Interviewer: The target is an ankyrin repeat domain-containing protein from Bacillaceae, possibly just one domain of it.

Target sequence: MDYLKLLRAENVSGLDEYLETHDVNEEINEQSLLYWAVYENNFAFTQRLIHHGVNINKKDKLGRTALHIACYFGFYDIAELLLQHHAIADDTCFERASKGWDGHYQSEVIDLLREYVQ

Starting minibinder: MVKMRTYVVLFKPVGSRSQKIFRIEMPESATDEEVGRRALEVLRANGIEVDYFATRPEESNIAAKFIVTPEGEPEFVGLVRYV

Predicted complex (target, then binder):
């Protein structure tokens, strides 16, 4: 069973089956399952991985967390979900939101991050 | 036989707080401008207004960025590599 195919098909029931035999914290192509769910802006997969006890603050080789990725792309609803489940709003989150994927300022995400830094 | 390629469209609806994505299928021979034109057609068919958007092949970290001109046409403005 191929996680990325399940993710791109938005097959949540397939994800539950996949996780019966795979570690929720495993990596595919050197990135976590959570990374891929966030990268694909897949709220349901992100939520389901959290439910299965994923390590929300796991860093990739470049020191990036799932929240850093959500900030970079301006995925507000996913960033909010991660923050509600204790993702760390650090300086890199603000940097990634300030100069997003195309260089523009993600003001709504910045405002959201400020609510959780306090 | 025409081979198809999946593209991810990144966009932010006017008035939305969040970037969003969806997928379209295009012939592998399609130019970035053809993909951008199709992406904007789909957004409009769904009643979504945007000032800018981007397209990328599903497997790529390089996106083609577009703005929407005052005439309502997509204008390619460059390639962006995700970092």
């Amino acid at each position: 069973m191929d996680y990325l195919k399940l993710l791109r098909a938005e097959n949540v029931s397939g994800l539950d089956e996949y996780l019966e035999t795979h570690d929720v914290n495993e990596e595919i192509n050197e990135q976590s399952l959570l990374y891929w769910a966030v990268y694909e802006n897949n709220f349901a997969f992100t939520q389901r991985l959290i439910h299965h006890g994923v390590n929300i603050n796991k860093k990739d080789k470049l020191g990036r967390t799932a929240l850093h990725i959500a900030c970079y792309f301006g995925f507000y609803d996913i960033a909010e979900l991660l923050l509600q489940h204790h993702a760390i709003a650090d300086d890199t989150c603000f940097e990634r939101a300030s100069k997003g994927w195309d260089g523009h300022y993600q003001s709504e995400v910045i405002d959201l991050l400020r609510e959780y830094v306090q | 036989m025409v081979k198809m390629r999946t593209y991810v469209v990144l966009f932010k609806p006017v008035g939305s707080r969040s970037q969003k994505i969806f997928r379209i299928e295009m012939p592998e021979s399609a130019t970035d401008e053809e993909v951008g034109r199709r992406a904007l057609e789909v957004l409009r068919a769904n009643g979504i207004e945007v000032d800018y958007f981007a397209t990328r092949p599903e497997e790529s970290n390089i996106a083609a960025k577009f703005i929407v001109t005052p005439e309502g046409e997509p204008e390619f403005v460059g390639l962006v590599r995700y970092v």

Designer: All structures and binding outcomes here are computed rather than measured.

Interviewer: The binder's Ile21, on strand 2, rests against the target's Glu40, Asn41 and Phe75. What does I21A do to affinity?

Designer: It lowers predicted affinity sharply. Alanine only grazes Asn41, and is probably too short to cover Phe75 as the branched isoleucine does.

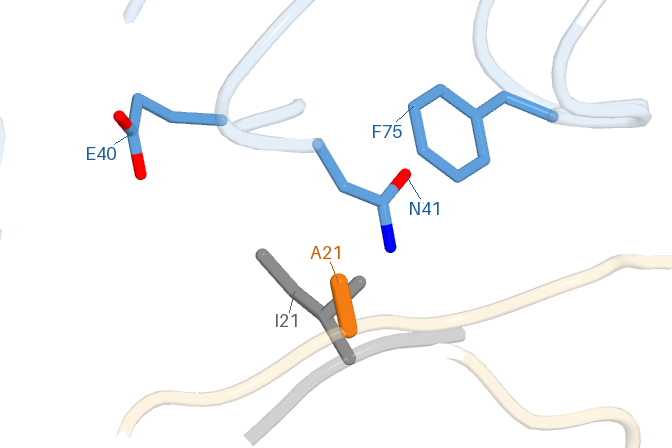
I21A near the target's Glu40, Asn41 and Phe75, with the old side chain gray, the new one orange and target residues blue. Throughout, dashed lines are the polar contacts of just the one model drawn; only those that persist from model to model count as bonds in the text.

Interviewer: The binder's Ala54, on strand 3, touches the target's Trp101. Is A54E a downgrade?

Designer: Yes, a large predicted downgrade. Glutamate still meets Trp101, but the binder's Val80 and Tyr82 lose that ring, while its Gln19 and Tyr52 pick it up. A negative charge likely sits badly against tryptophan, especially with the target's Asp102 nearby.

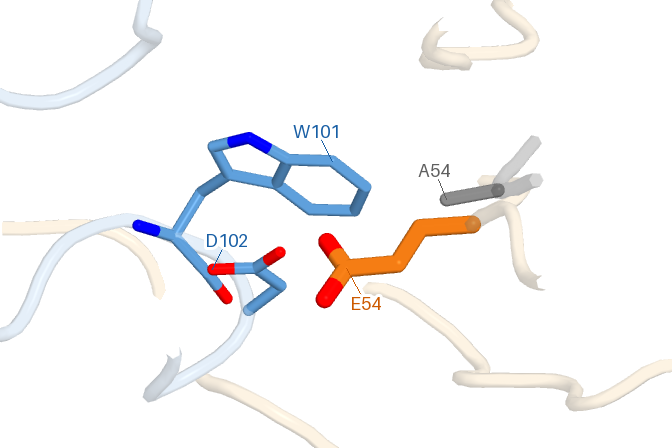
A54E beside the target's Trp101 and Asp102.

Interviewer: Binder Arg17 lies along the target's Tyr76 and Glu108, hydrogen-bonding to the tyrosine, and binder Arg56 touches target Tyr39. Is R17V+R56Y a poorer binder?

Designer: Yes, far poorer in the prediction. The model cannot place it reliably on the target, so there are no new contacts to interpret, and neither mutation can be singled out.

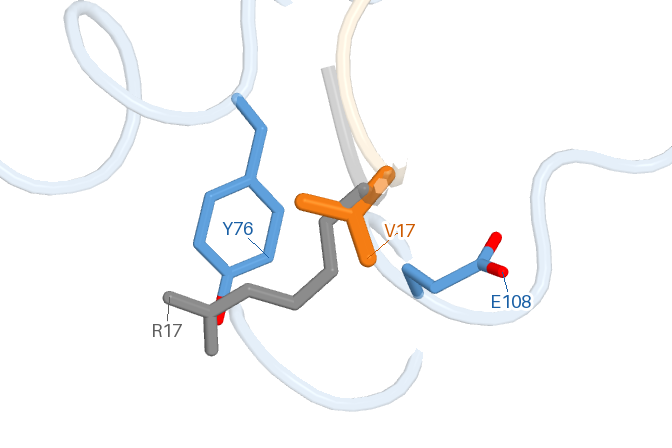
R17V with the target's Tyr76 and Glu108.

Interviewer: On strand 1, binder Leu10 contacts target Trp101, while binder Arg81 just brushes target Tyr72. Does L10F+R81Q compromise recognition?

Designer: Yes, predicted recognition suffers. Phe10 reaches the target's Phe73 as well as Trp101, and Gln81 makes no lasting contact. The binder's Lys65 trades its salt bridge with target Asp102 for a backbone hydrogen bond, and its Val83 loses target Arg96. The larger ring may displace its neighbours, though either mutation could be responsible.

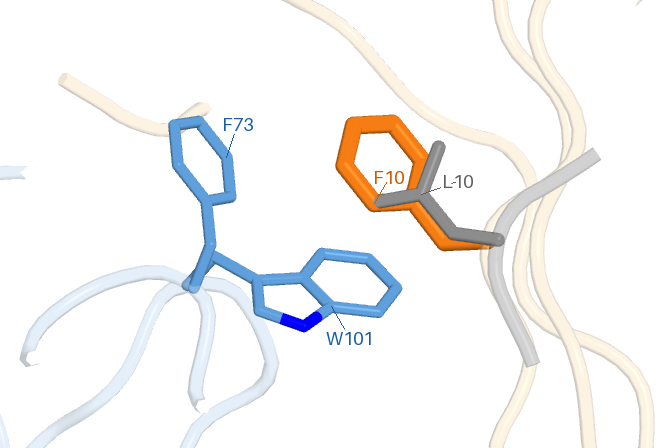
L10F with the target's Phe73 and Trp101.

Interviewer: The binder's loop residue Lys12 forms a salt bridge with target Glu108. Suppose K12H were present. Would binding weaken?

Designer: No, it is predicted to be about as good, and we keep the starting sequence. Histidine loses the bridge, while binder Gln19 gains a hydrogen bond to target Trp101. The bridge may be worth little, as is common when water competes for both charges.

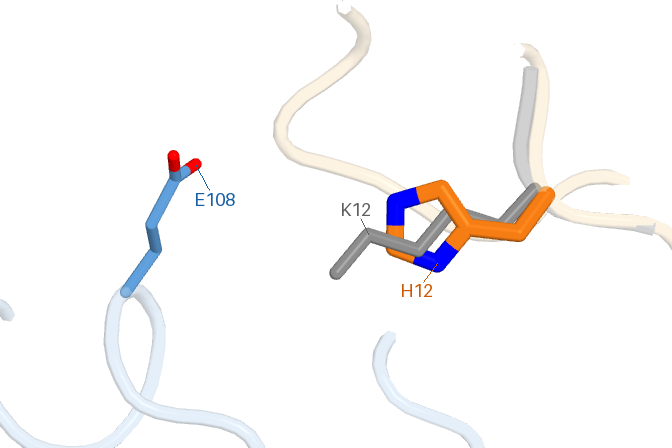
K12H and the target's Glu108.

Interviewer: Binder Phe22 has no regular partner on the target, whereas binder Tyr82 sits among the target's Tyr39, Tyr72, Phe73 and Trp101. What does F22K+Y82F do to affinity?

Designer: It raises predicted affinity, and this variant becomes the parent sequence. Lys22 also stays off the target, and Phe82 keeps all those rings except Tyr39. Binder Arg56 gains a salt bridge to target Glu40 and binder Tyr52 meets Trp101, though the Lys65 bridge goes. Removing a hydroxyl may suit this aromatic cluster, but Lys22 could contribute indirectly.

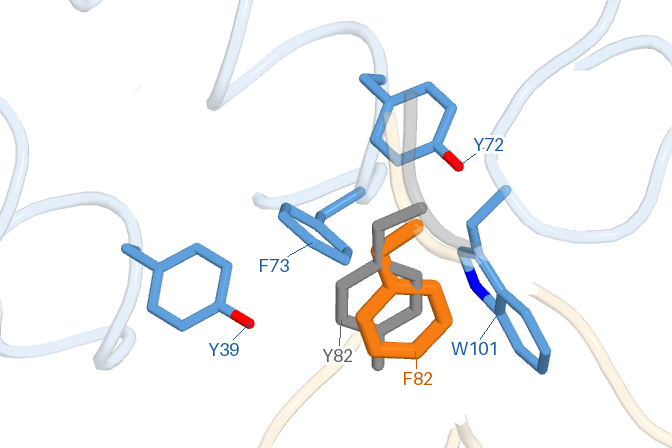
Y82F among the target's Tyr39, Tyr72, Phe73 and Trp101.

Interviewer: In this parent sequence, Leu10 touches the target's Phe73, Phe75 and Trp101. Should L10F alone be considered a downgrade?

Designer: Yes, a predicted downgrade. Phe10 keeps both target phenylalanines but misses Trp101, which binder Tyr52 also loses. New polar contacts from the binder's Lys20 and Ile21 apparently don't compensate. Both Phe10 variants suggest that leucine fits this space better than a rigid ring.

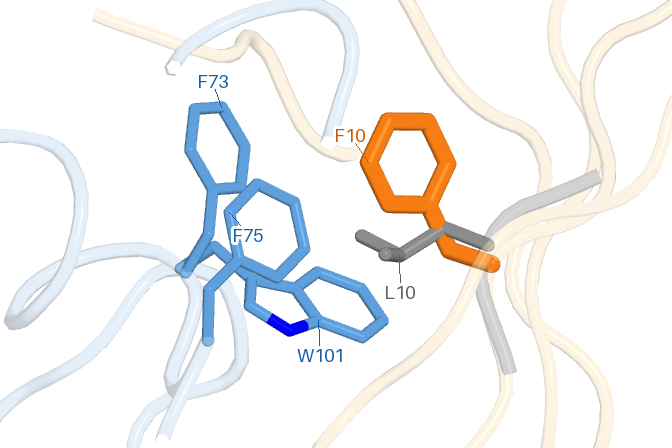
L10F with the target's Phe73, Phe75 and Trp101.

Interviewer: Binder Ile21 still covers the target's Glu40, Asn41 and Phe75. The binder's last residue, Val83, leans on target Tyr72, and its backbone hydrogen-bonds to Arg64, Tyr72 and Arg96. Is I21K+V83P a poorer binder?

Designer: Yes, the model rates it poorer. Lys21 forms a salt bridge with Glu40 but abandons Phe75. Pro83 bonds to the target's Tyr35 and Tyr39 instead, and nestles against Ile69, Tyr72 and Phe73. Uncovering Phe75 is a plausible cost, as with alanine, but the shifted tail may matter too.

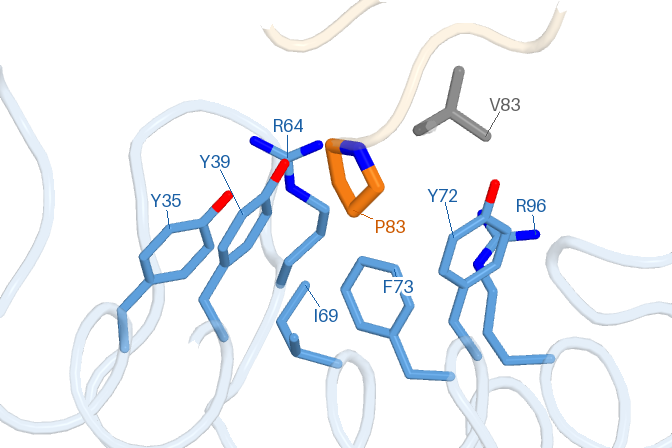
V83P with the target's Tyr35, Tyr39, Arg64, Ile69, Tyr72, Phe73 and Arg96.

Interviewer: Binder Arg17 runs alongside the target's Tyr76 and Glu108. Does R17F compromise recognition?

Designer: No, predicted recognition is essentially unaffected, and the parent sequence stands. Phenylalanine touches the same two residues, suggesting that a broad side chain serves here even without a charge.

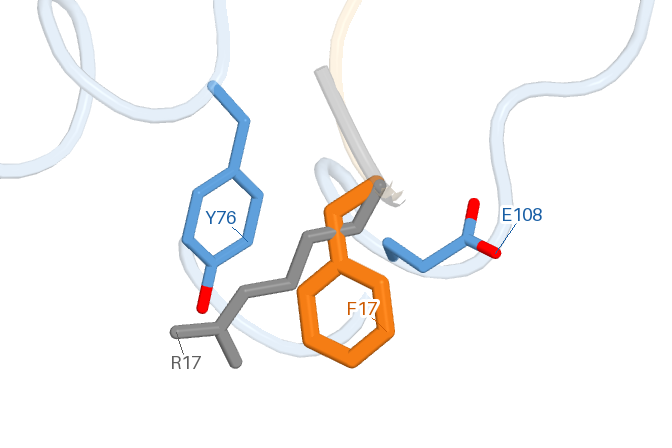
R17F with the target's Tyr76 and Glu108.

Interviewer: The binder's Gln19 lies over the target's Phe73, Gly74 and Phe75, pairing backbones with Gly74, and Val83 has its three backbone bonds. Would Q19N+V83I bind more poorly?

Designer: Yes, according to the prediction. Asn19 keeps the Gly74 pairing but hydrogen-bonds to Phe73's backbone instead of lying against that residue. Ile83 touches Tyr72 and Arg96, bonding only to Tyr72, and binder Arg56 loses its bridge. A shorter polar side chain may cover the phenylalanines less well, although the two effects aren't separated.

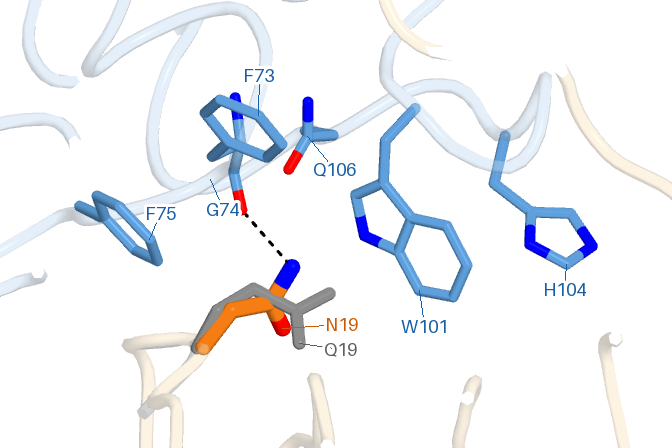
Q19N near the target's Phe73, Gly74, Phe75 and Trp101.

Interviewer: On strand 4, binder Lys65 rests against target Trp101, and Val83 still holds the target's Arg64, Tyr72 and Arg96. What does K65R+V83I do to affinity?

Designer: It lowers the computed affinity. Arg65 leaves Trp101 and bonds to the backbone of target Asp102, and binder Tyr52 loses Trp101 too. Ile83 drops the Arg96 bond, as it does alongside Asn19. That makes isoleucine a suspect, though it never appears alone.

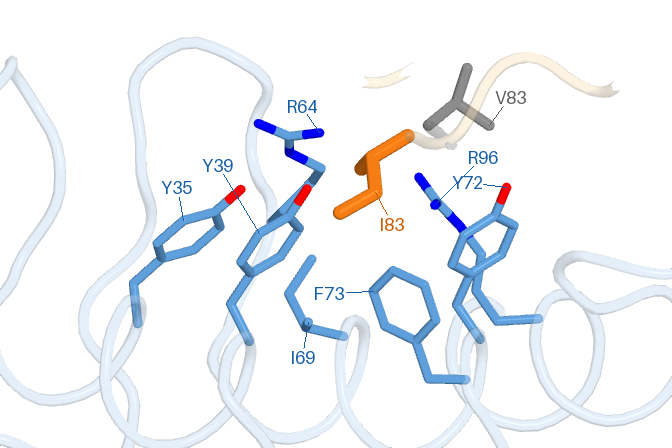
V83I near the target's Arg64, Tyr72 and Arg96.

Interviewer: The binder's loop residue Glu58 forms a salt bridge with target Arg8. Is E58Q a downgrade?

Designer: No, it is a predicted upgrade and the new parent sequence. Gln58 still touches Arg8 and hydrogen-bonds to target Glu40. Binder Arg23 moves away from the like-charged Arg8 and gains a salt bridge to target Glu10. A neutral amide probably suits this patch of mixed charges, since it can approach Glu40 without repulsion.

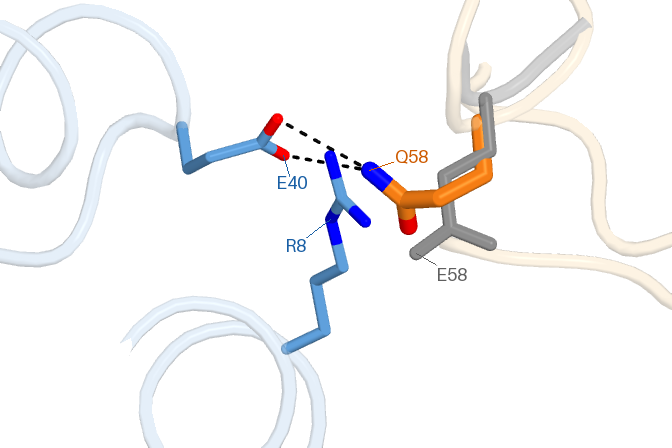
E58Q with the target's Arg8 and Glu40.

Interviewer: The binder's own Phe76, on strand 5, makes no sustained contact with the target. Is F76Y a poorer binder?

Designer: No, it is modelled as equivalent and isn't kept. Tyrosine also stays clear of the target, so its hydroxyl presumably has nothing to engage.

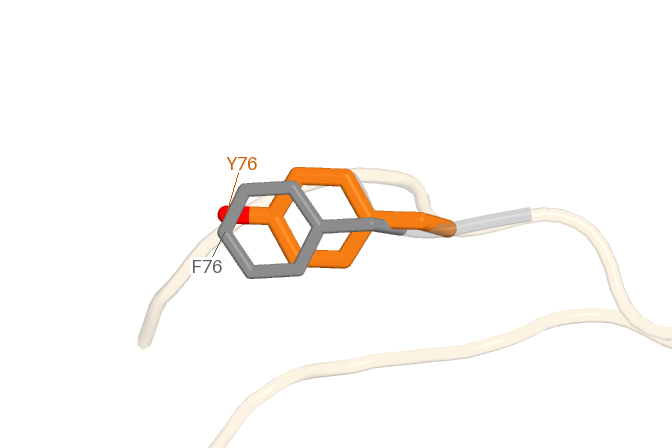
F76Y, with no target residue close enough to draw.

Interviewer: Binder Gln19 covers the target's Phe73, Gly74 and Phe75, while binder Pro70 and Phe76 lie off the interface. Does Q19M+P70S+F76Y compromise recognition?

Designer: No, predicted recognition improves, and all three enter the parent sequence. Met19 keeps those contacts, including the Gly74 backbone bond, and adds target Trp101. The other two remain out of contact. A flexible, nonpolar side chain among aromatic rings is the likeliest explanation, since F76Y alone is neutral, but P70S cannot be ruled out.

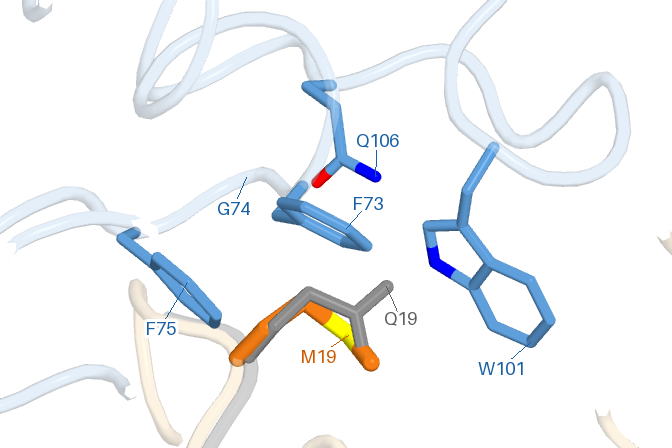
Q19M near the target's Phe73, Gly74, Phe75 and Trp101.

Interviewer: Binder Lys20 now bridges to target Asp77, and binder Lys65 touches target Trp101 while bridging to Asp102. Would K20Q+K65R weaken binding?

Designer: No, predicted binding is about level, so the parent sequence stays. Gln20 only skims the target's Asn41 and Phe75, and Arg65 hardly reaches Trp101 or Asp102. Both bridges appear dispensable, which also hints that Ile83 is the larger problem in K65R+V83I.

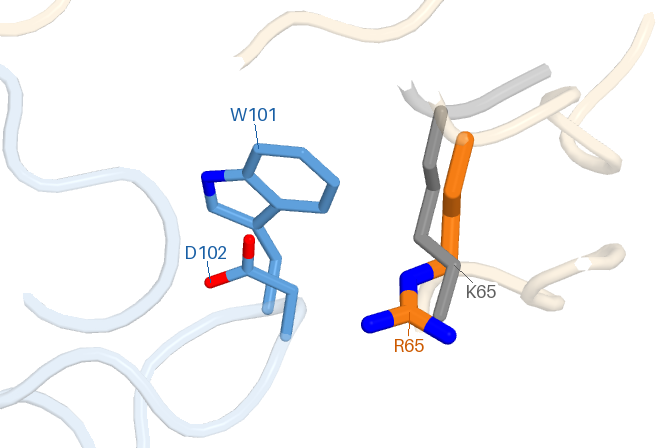
K65R with the target's Trp101 and Asp102.

Interviewer: Binder Arg56 lies against target Tyr39 and bridges to Glu40. Binder Asn61 grazes Tyr39, and binder Val80 touches target Trp101. What does R56E+N61D+V80M do to affinity?

Designer: Predicted affinity falls steeply. Glu56 scarcely reaches Tyr39, Asp61 loses contact, and Met80 stays on Trp101. The binder's Gln58 loses its Glu40 bond, and its Arg23 leaves Glu10 and again sits near Arg8. Reversing the charge beside Glu40 probably disrupts this network, though the other mutations may share the blame.

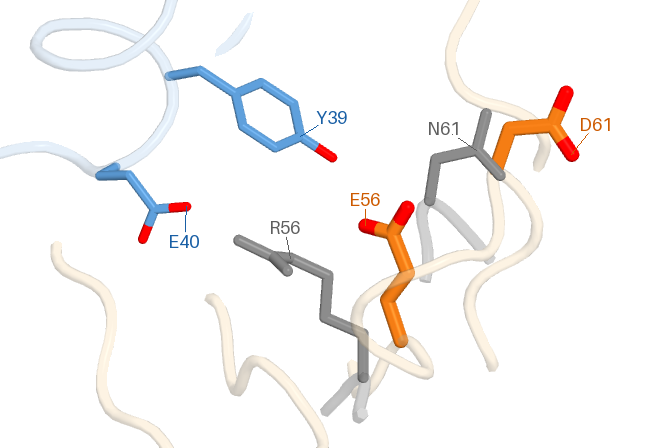
R56E+N61D with the target's Tyr39 and Glu40.

Interviewer: Binder Tyr52 touches the target's Trp101 and His104, Ala54 touches Trp101, and Val83 bonds through its backbone to the target's Tyr72 and Arg96. Is Y52F+A54M+V83Q a downgrade?

Designer: No, the model calls it a lateral move, and it isn't adopted. Phe52 and Met54 both contact Trp101, although His104 is lost and the binder's Leu10 and Val80 leave the tryptophan. Gln83 keeps both bonds and adds target Arg64. Methionine's acceptance suggests that glutamate's trouble at 54 is charge more than size.

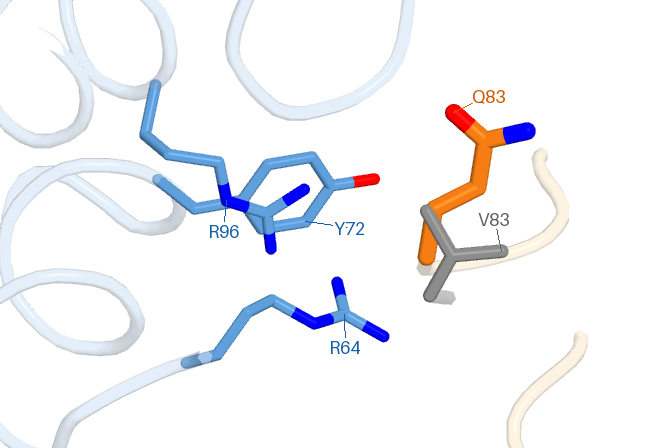
V83Q with the target's Arg64, Tyr72 and Arg96.

Interviewer: Which design comes out best overall?

Designer: The one carrying Q19M+F22K+E58Q+P70S+F76Y+Y82F. It is predicted to bind far better than the start, with a confidently modelled interface.

Final sequence: MVKMRTYVVLFKPVGSRSMKIKRIEMPESATDEEVGRRALEVLRANGIEVDYFATRPQESNIAAKFIVTSEGEPEYVGLVRFV

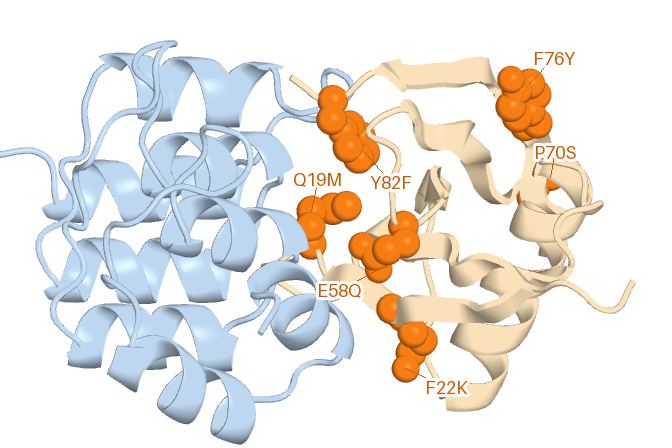
The whole final complex, with the target pale blue, the binder pale orange and side chains that differ from the start as orange spheres.

Interviewer: What does this target want from a binder?

Designer: The predictions favor nonpolar cover for its aromatic residues, especially Phe73, Phe75 and Trp101. The binder supplies this with leucine at 10, isoleucine at 21, an uncharged residue at 54, and probably methionine at 19 and phenylalanine at 82. Backbone bonds also appear useful, from position 19 to target Gly74 and from 83 to target Tyr72 and Arg96.

Around the target's Glu40 and Arg8, they favor neutral glutamine at binder position 58 and keeping arginine at 56, although that arginine is only ever replaced alongside other changes. Arginine or phenylalanine serves at 17, and the salt bridges from 12, 20 and 65 seem optional.

They argue against alanine at 21, phenylalanine at 10 and glutamate at 54. With less certainty, because these come only in combinations, they also disfavor valine at 17, asparagine at 19, lysine at 21, glutamate or tyrosine at 56, and proline or isoleucine at 83.